# Mutating a minibinder against a peptidase A2 domain-containing protein

The target was a peptidase A2 domain-containing protein from Candidatus Gottesmanbacteria.

Target sequence: MYTFPYENKRIKEGVIPNPRISLKVHLQSGPVWIRFLVDSGADVTTLPFYPYAELVNFKKNPKEKITIGGIENKGVSGYPFSLNAELKGYKFSLRGYFINSLIEPLLGRLDIWKLFSLTFNNKKLRTEFTPIVG

Starting binder: FLLTPNGFAGRYKSSKEAIKAAKKILKDNGFELDPDKVDFEGKYFKTWVSKNKKGKIVKIFLLIPENEPPNLVIKLLQ

The predicted pose of the binder on its target:
Amino acid sequence: MYTFPYENKRIKEGVIPNPRISLKVHLQSGPVWIRFLVDSGADVTTLPFYPYAELVNFKKNPKEKITIGGIENKGVSGYPFSLNAELKGYKFSLRGYFINSLIEPLLGRLDIWKLFSLTFNNKKLRTEFTPIVG
Amino acid sequence: FLLTPNGFAGRYKSSKEAIKAAKKILKDNGFELDPDKVDFEGKYFKTWVSKNKKGKIVKIFLLIPENEPPNLVIKLLQ
Repeated sequence: MYTFPYENKRIKEGVIPNPRISLKVHLQSGPVWIRFLVDSGADVTTLPFYPYAELVNFKKNPKEKITIGGIENKGVSGYPFSLNAELKGYKFSLRGYFINSLIEPLLGRLDIWKLFSLTFNNKKLRTEFTPIVG
Repeated sequence: FLLTPNGFAGRYKSSKEAIKAAKKILKDNGFELDPDKVDFEGKYFKTWVSKNKKGKIVKIFLLIPENEPPNLVIKLLQ
């Protein structure tokens, strides 16, 4: 079981839990740690195109461009990626999309929910990732 | 540290230590880093660009997560 303490997020009403984790991403330059918000409401992982696409030497393929659905008919352009990731020594491929938006990195359900059982432990104030055995 | 096309990646205790390391790496490779001449700054990252007298360009990425050690990446561009 891998655990990640909640961060604190200050909002108008007070302080709420903010479940962020860092993944090690393997690049030619060496490993880089990217911080994600764990988002059970997200189907797929997303990274803002800037700075992460250039940072990982991503090459756009126009044939792979998609529109990722937003509110109503408005979406953002996205391009699929696959990165070699590692969670506390547990190695896996992380699929997602670079998006043309300056939002924070979001860790979605794709790849993650088949590899880990996730618990938001509000008593211990931490996110728990347990590898799914077998 | 001698920069190659693969670049450099490192993790540091603080942004101050990461910038200190970036200054040294750039200097060792014939570049200068002015930390005050920021190329782009977001909530969780900061970048710089440096060009040497031969026209070579490096880009410096500092990833600054809350409550975690920052990551430094330096890329040698064409």

All structures and effects on binding were computed, and none was tested experimentally.

## 1. Asn6→Lys

Binder loop residue Asn6 lay against target Gln28 and shared a backbone hydrogen bond with Ser29. With lysine introduced, the predicted verdict for binding was no real change, so the starting design remained the current lead. The Gln28 contact disappeared, as did binder Lys59's hydrogen bond to target Tyr50. The backbone bond, which needs no particular side chain, survived.

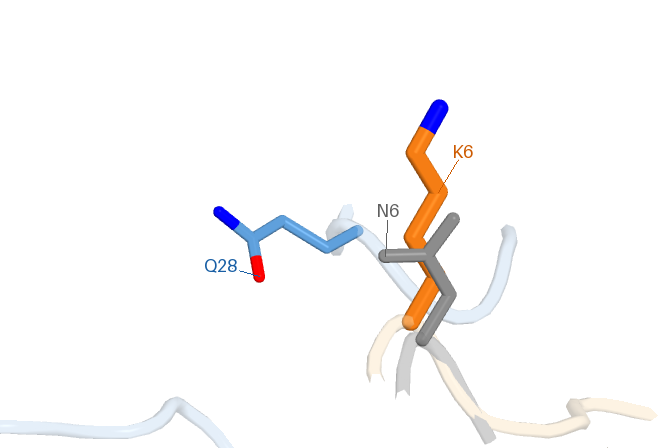
Asn6→Lys beside target Gln28, with the old side chain gray, the new one orange and the target blue. Dashes in these pictures mark polar contacts in a single prediction; the text follows the consensus of the predictions, so the two can differ.

## 2. Ile64→Asn

Ile64, in a binder loop, had no stable target contact. In predicted standing, the mutant roughly matched the current lead and was not kept. Asparagine found no partner either, which probably explained the tolerance.

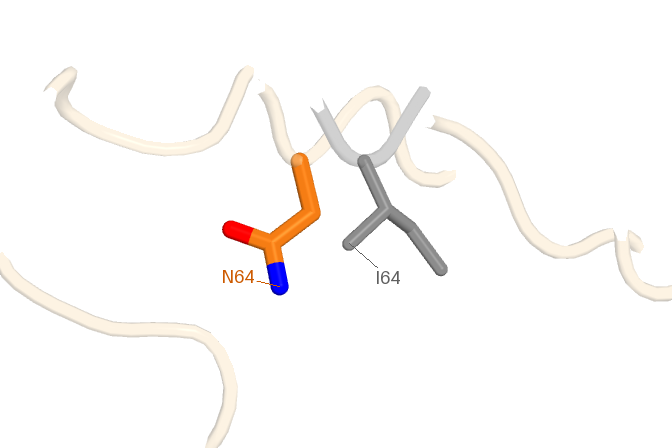
Ile64→Asn, with no target residue near enough to draw.

## 3. Glu68→Asn

Binder loop residue Glu68 formed a salt bridge with target Arg35 and a hydrogen bond with Ser22. After the mutation, the binder was predicted to hold on far more loosely than the current lead. The shorter, neutral asparagine only grazed those residues, suggesting that reach and negative charge mattered here.

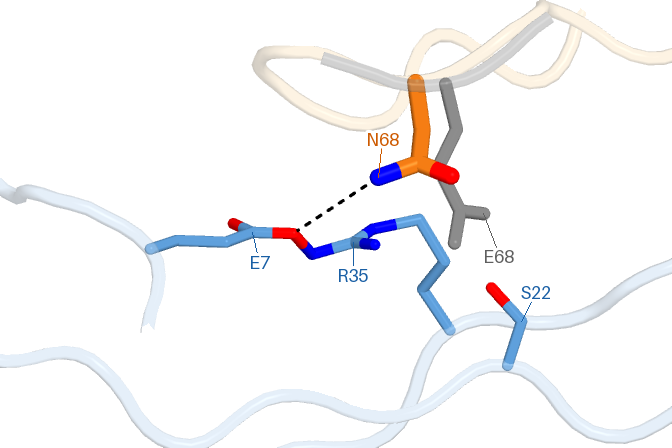
Glu68→Asn with target Glu7, Ser22 and Arg35.

## 4. Pro65→Lys

Pro65, in the same binder loop, rested on target Arg35. Predicted binding fell sharply. Lysine reached target Trp33 and still met Arg35, but binder Glu66 lost its salt bridge to target Arg20. A more flexible loop and a positive charge beside arginine may both have hurt.

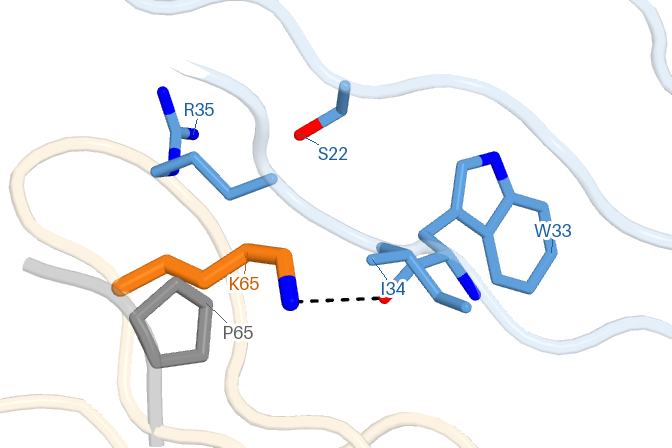
Pro65→Lys with target Ser22, Trp33, Ile34 and Arg35.

## 5. Gly7→Ala/Phe40→Leu/Glu66→Pro/Asn67→Asp

In the binder's loops, Gly7 grazed target Ser29, Glu66 paired with Arg20 and Asn67 grazed Glu7; strand residue Phe40 lay on target Tyr50. The computed verdict was a large impairment. Leu40 kept its contact, but Pro66 traded the salt bridge for packing on target Arg35, and the backbone bonds to Ser29 vanished. Either loss could have contributed.

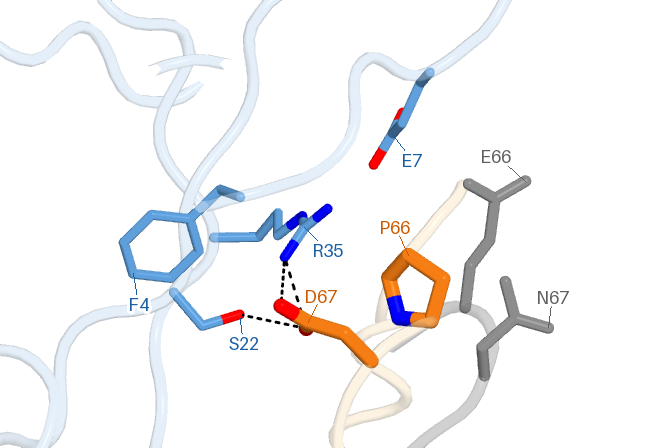
Glu66→Pro/Asn67→Asp with target Phe4, Glu7, Ser22 and Arg35, the old binder laid onto the new pose.

## 6. Asn6→His/Gly7→Thr/Phe45→Val/Phe61→Trp

Binder Asn6 and Gly7 adjoined target Ser29. On the binder's strands, Phe45 covered target Tyr50 and Pro51, and Phe61 covered Pro51, Glu54 and Leu55. The mutant came out about level with the current lead in prediction and was set aside. His6 and Ala9 lost their target contacts, while Val45 packed against target Pro51 and Tyr52 and Trp61 hydrogen-bonded to Pro51's backbone. Gains plausibly offset losses.

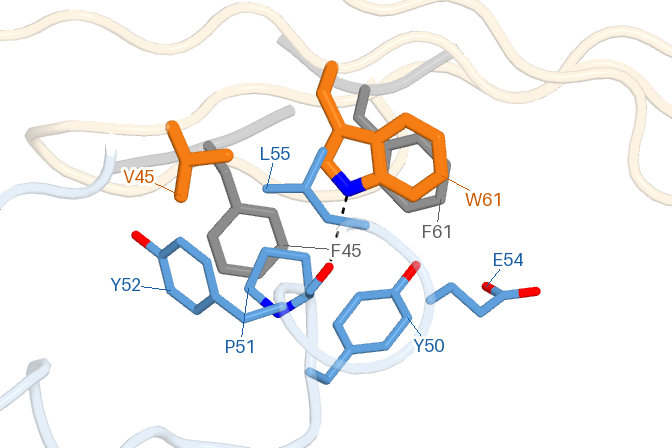
Phe45→Val/Phe61→Trp with target Tyr50, Pro51, Tyr52, Glu54 and Leu55.

## 7. Thr47→Phe

Thr47, on the binder's third strand, hydrogen-bonded to target Tyr50. The mutant's modelled grip was looser than the current lead's. Phenylalanine packed against Tyr50, but neither it nor binder Lys59 hydrogen-bonded there, suggesting that a small polar side chain fitted better.

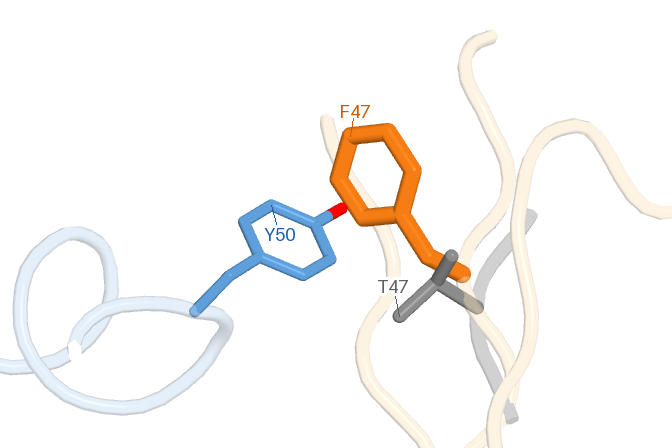
Thr47→Phe with target Tyr50.

## 8. Ala9→Val/Asp39→Asn/Phe61→Met/Pro65→Thr

On the binder's strands, Ala9 shared a backbone bond with target Ser29, Asp39 grazed Tyr50 and Phe61 covered the helix around Leu55; loop residue Pro65 met target Arg35. Predicted binding went down. Asn39 gained a hydrogen bond to Tyr50 and Thr65 kept its packing, but Val9 lost the backbone bond and Met61 touched only Leu55. Those losses were plausible causes, though neither was isolated.

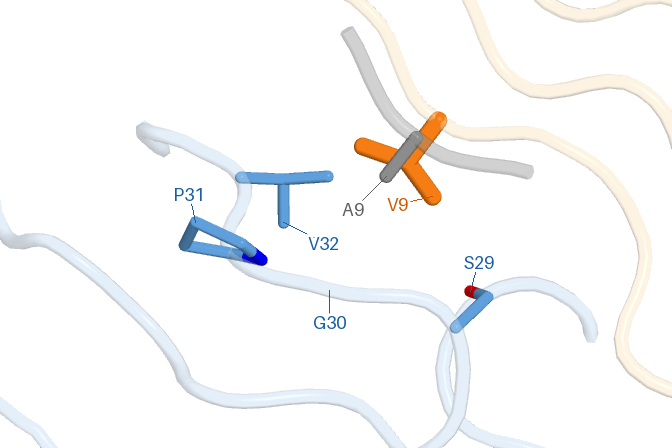
Ala9→Val with target Ser29, Gly30, Pro31 and Val32.

## 9. Arg11→Lys/Phe45→Asn/Lys59→His/Leu63→His

These binder strand residues all touched the target: Arg11 at Trp33, Phe45 at Tyr50 and Pro51, Lys59 at Tyr50 and Glu54, and Leu63 at Tyr52 and Leu55. The predicted verdict was severe impairment. No reliable bound arrangement emerged, so new contacts could not be read. Making hydrophobic positions polar may have compounded the removal of Lys59's charge.

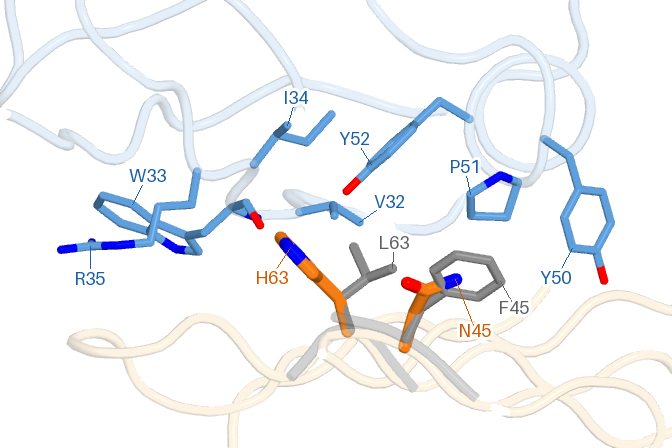
Phe45→Asn/Leu63→His laid onto the earlier pose, with target residues including Val32, Trp33, Tyr50, Pro51 and Tyr52.

## 10. Phe40→Met

Phe40, on the binder's second strand, leaned on target Tyr50. In computed standing, the mutant about equalled the current lead and was not adopted. Methionine preserved the contact, so an aromatic ring seemed unnecessary.

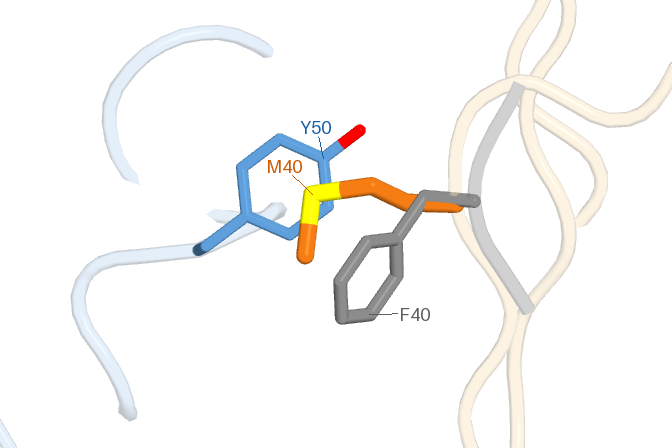
Phe40→Met with target Tyr50.

## 11. Leu2→Lys

Leu2, near the binder's N terminus, made no lasting target contact. The mutant was predicted to hold on about as tightly as the current lead, which stayed in place. Lysine also went unpartnered, as expected outside the interface.

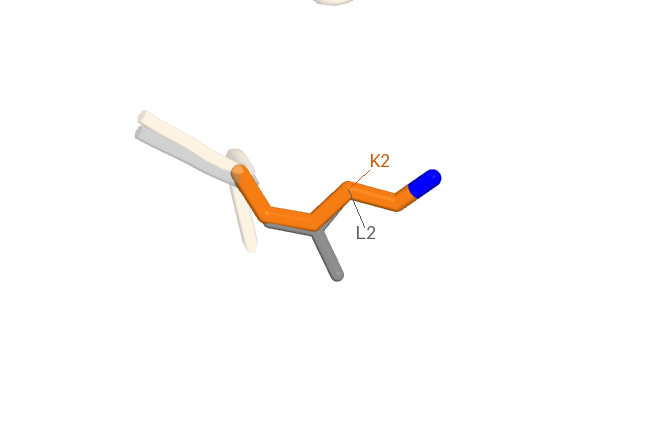
Leu2→Lys, with no target residue near enough to draw.

## 12. Asn6→Lys/Ile64→Asn/Pro69→Tyr/Leu77→Lys

Among these binder loop residues, Asn6 met target Gln28 and Ser29, Leu77 grazed Glu54, and Ile64 and Pro69 had no stable partners. Predicted binding went up, and the mutant became the current lead.

Lys77 formed a salt bridge with target Glu54, while Asn64 packed against target Arg35 and Tyr69 brushed it. Binder Phe40 and Tyr44 also reached target Leu102 and Ile103, respectively. Asn6→Lys and Ile64→Asn had each been neutral alone, so the gain probably came from the other mutations or from the combination.

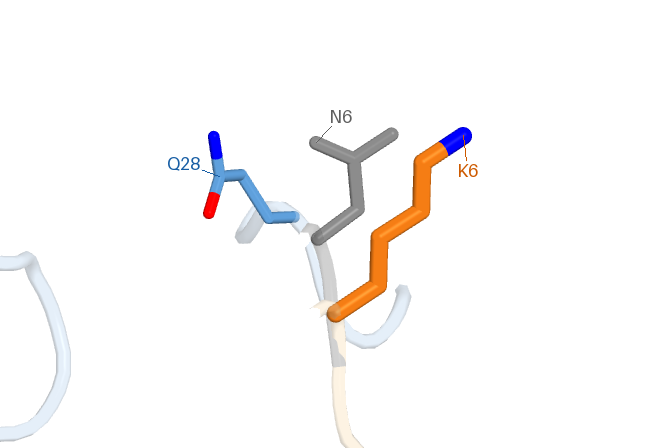
Asn6→Lys with target Gln28.

## 13. Thr47→Ser/Phe61→Tyr/Leu63→Ile/Glu68→Gln

In the new lead, binder Thr47 grazed target Tyr50, Phe61 and Leu63 covered the target helix, and Glu68 made a backbone hydrogen bond to target Arg35. With these mutations, the computed verdict was impairment. Ser47 and Tyr61 hydrogen-bonded to target Tyr50 and Glu54, but Ile63 no longer reached Tyr52 and Gln68 disengaged. The new bonds apparently could not repay the losses.

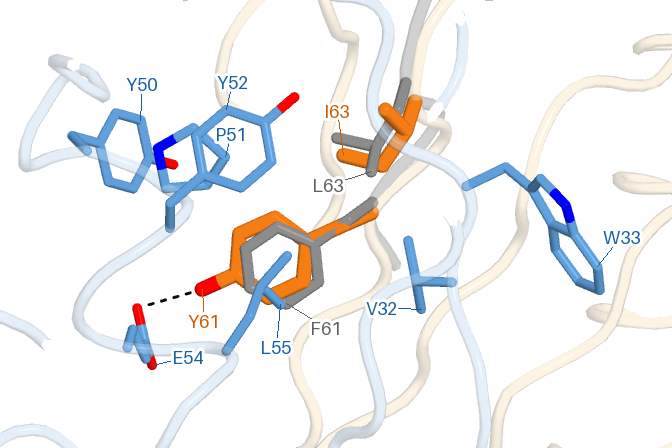
Phe61→Tyr/Leu63→Ile with target residues including Tyr50, Pro51, Tyr52, Glu54 and Leu55.

## 14. Asn67→Asp

Binder loop residue Asn67 now hydrogen-bonded to target Glu7 and Arg20 and lay against Arg35. The mutant outperformed the current lead in prediction and replaced it. Aspartate, similar in size but negative, formed salt bridges with both arginines, which likely outweighed repulsion from Glu7. In mutant 5 the same mutation had found no steady partner, so its value seemed to depend on the surrounding sequence.

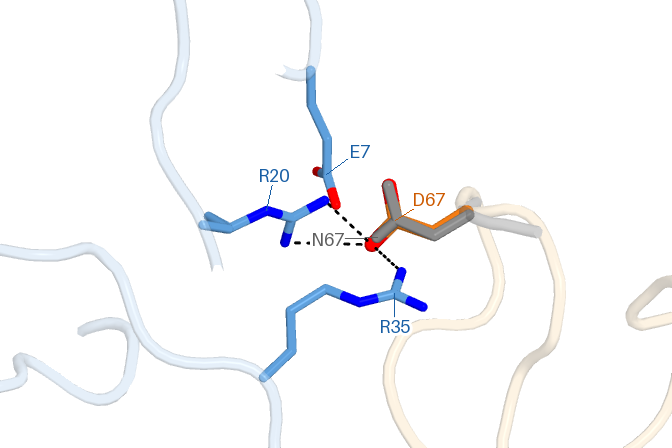
Asn67→Asp with target Glu7, Arg20 and Arg35.

## 15. Lys6→Glu/Leu63→Phe/Lys75→Phe/Lys77→Ala

Binder Lys6 bonded to target Ser29 and Leu63 met Tyr52 and Leu55. Lys75, on the binder's fifth strand, hydrogen-bonded to target Asn57 and Glu54's backbone, while Lys77 paired with Glu54. The mutant's predicted hold was far looser than the current lead's, and no trustworthy pose emerged. Crowding at position 63 and removing the lysines near Glu54 were possible causes.

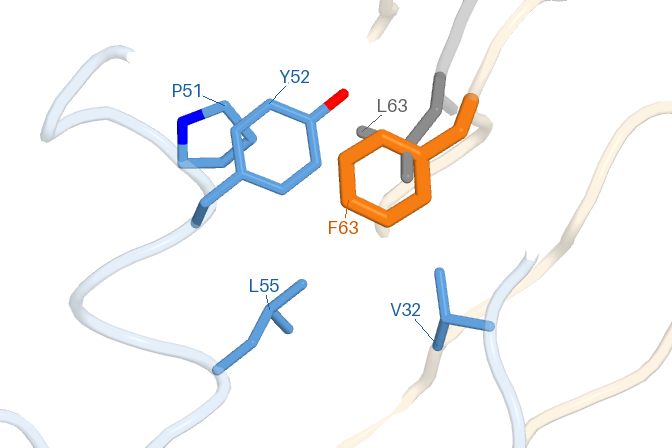
Leu63→Phe with target Val32, Pro51, Tyr52 and Leu55.

## 16. Lys59→His

Lys59, on the binder's fourth strand, hydrogen-bonded to target Tyr50 and formed a salt bridge with Glu54. Predicted binding dropped steeply. Histidine, shorter and mostly uncharged, offered only a hydrogen bond to Glu54. Since mutant 1 had tolerated losing the Tyr50 bond, the missing salt bridge was the likelier cause.

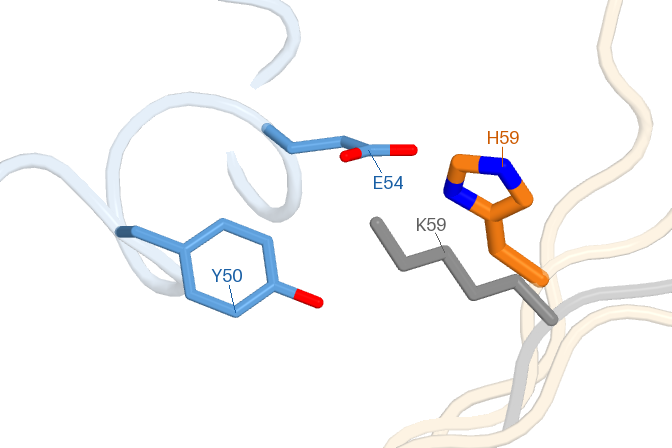
Lys59→His with target Tyr50 and Glu54.

## 17. Gly7→Asn/Ala9→Asn/Asp67→Gly/Lys75→Arg

Binder Gly7 and Ala9 adjoined target Ser29, Asp67 bridged target Arg20 and Arg35, and Lys75 bonded to target Glu54 and Asn57. The modelled verdict was a large impairment. Arg75 found new hydrogen bonds, but Gly67 could form no salt bridges, and binder positions 6 and 9 lost their backbone bonds to Ser29. These losses probably dominated, although their shares could not be separated.

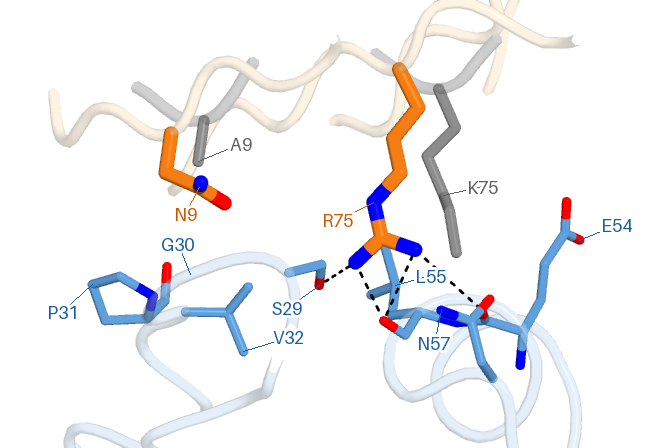
Ala9→Asn/Lys75→Arg with target residues including Ser29, Pro31, Val32, Glu54, Leu55 and Asn57.

## The final design and what the target wants

The best design was mutant 14, carrying Asn6→Lys/Ile64→Asn/Asn67→Asp/Pro69→Tyr/Leu77→Lys. It was predicted to bind far better than the start, and its interface was modelled with confidence.

Final binder: FLLTPKGFAGRYKSSKEAIKAAKKILKDNGFELDPDKVDFEGKYFKTWVSKNKKGKIVKIFLLNPEDEYPNLVIKLKQ

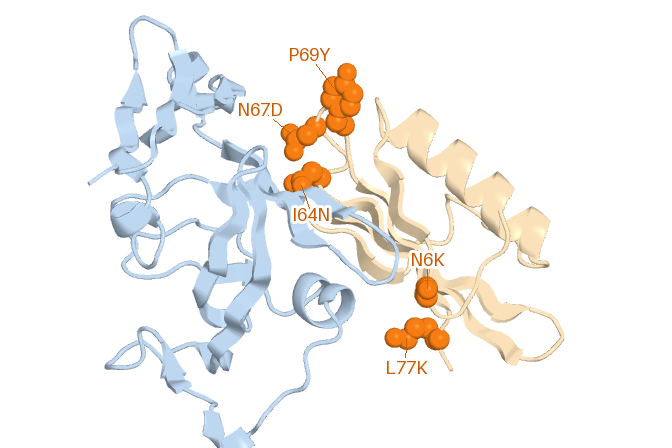
The final complex, with the target pale blue, the binder pale orange and the changed side chains as orange spheres.

The predictions favored a hydrophobic binder face, made of Phe40, Phe45, Phe61, Leu63 and Val73, over target Tyr50, Pro51, Tyr52 and Leu55. Methionine also served at binder position 40, and a small hydroxyl side chain suited position 47. Binder residues 6 and 9 held target Ser29 through their backbones, with alanine the apparent fit at 9.

Around that face, the predictions favored complementary charges: binder lysines at 59, and probably 77, for target Glu54, a hydrogen-bond donor at 75, and an acidic loop with Asp67 and Glu68 facing target Arg20 and Arg35. They argued against replacing Lys59 with histidine, putting a bulky ring at 47 or lysine at 65, and neutralizing the loop's acids. Less directly, they also disfavored making the hydrophobic face polar.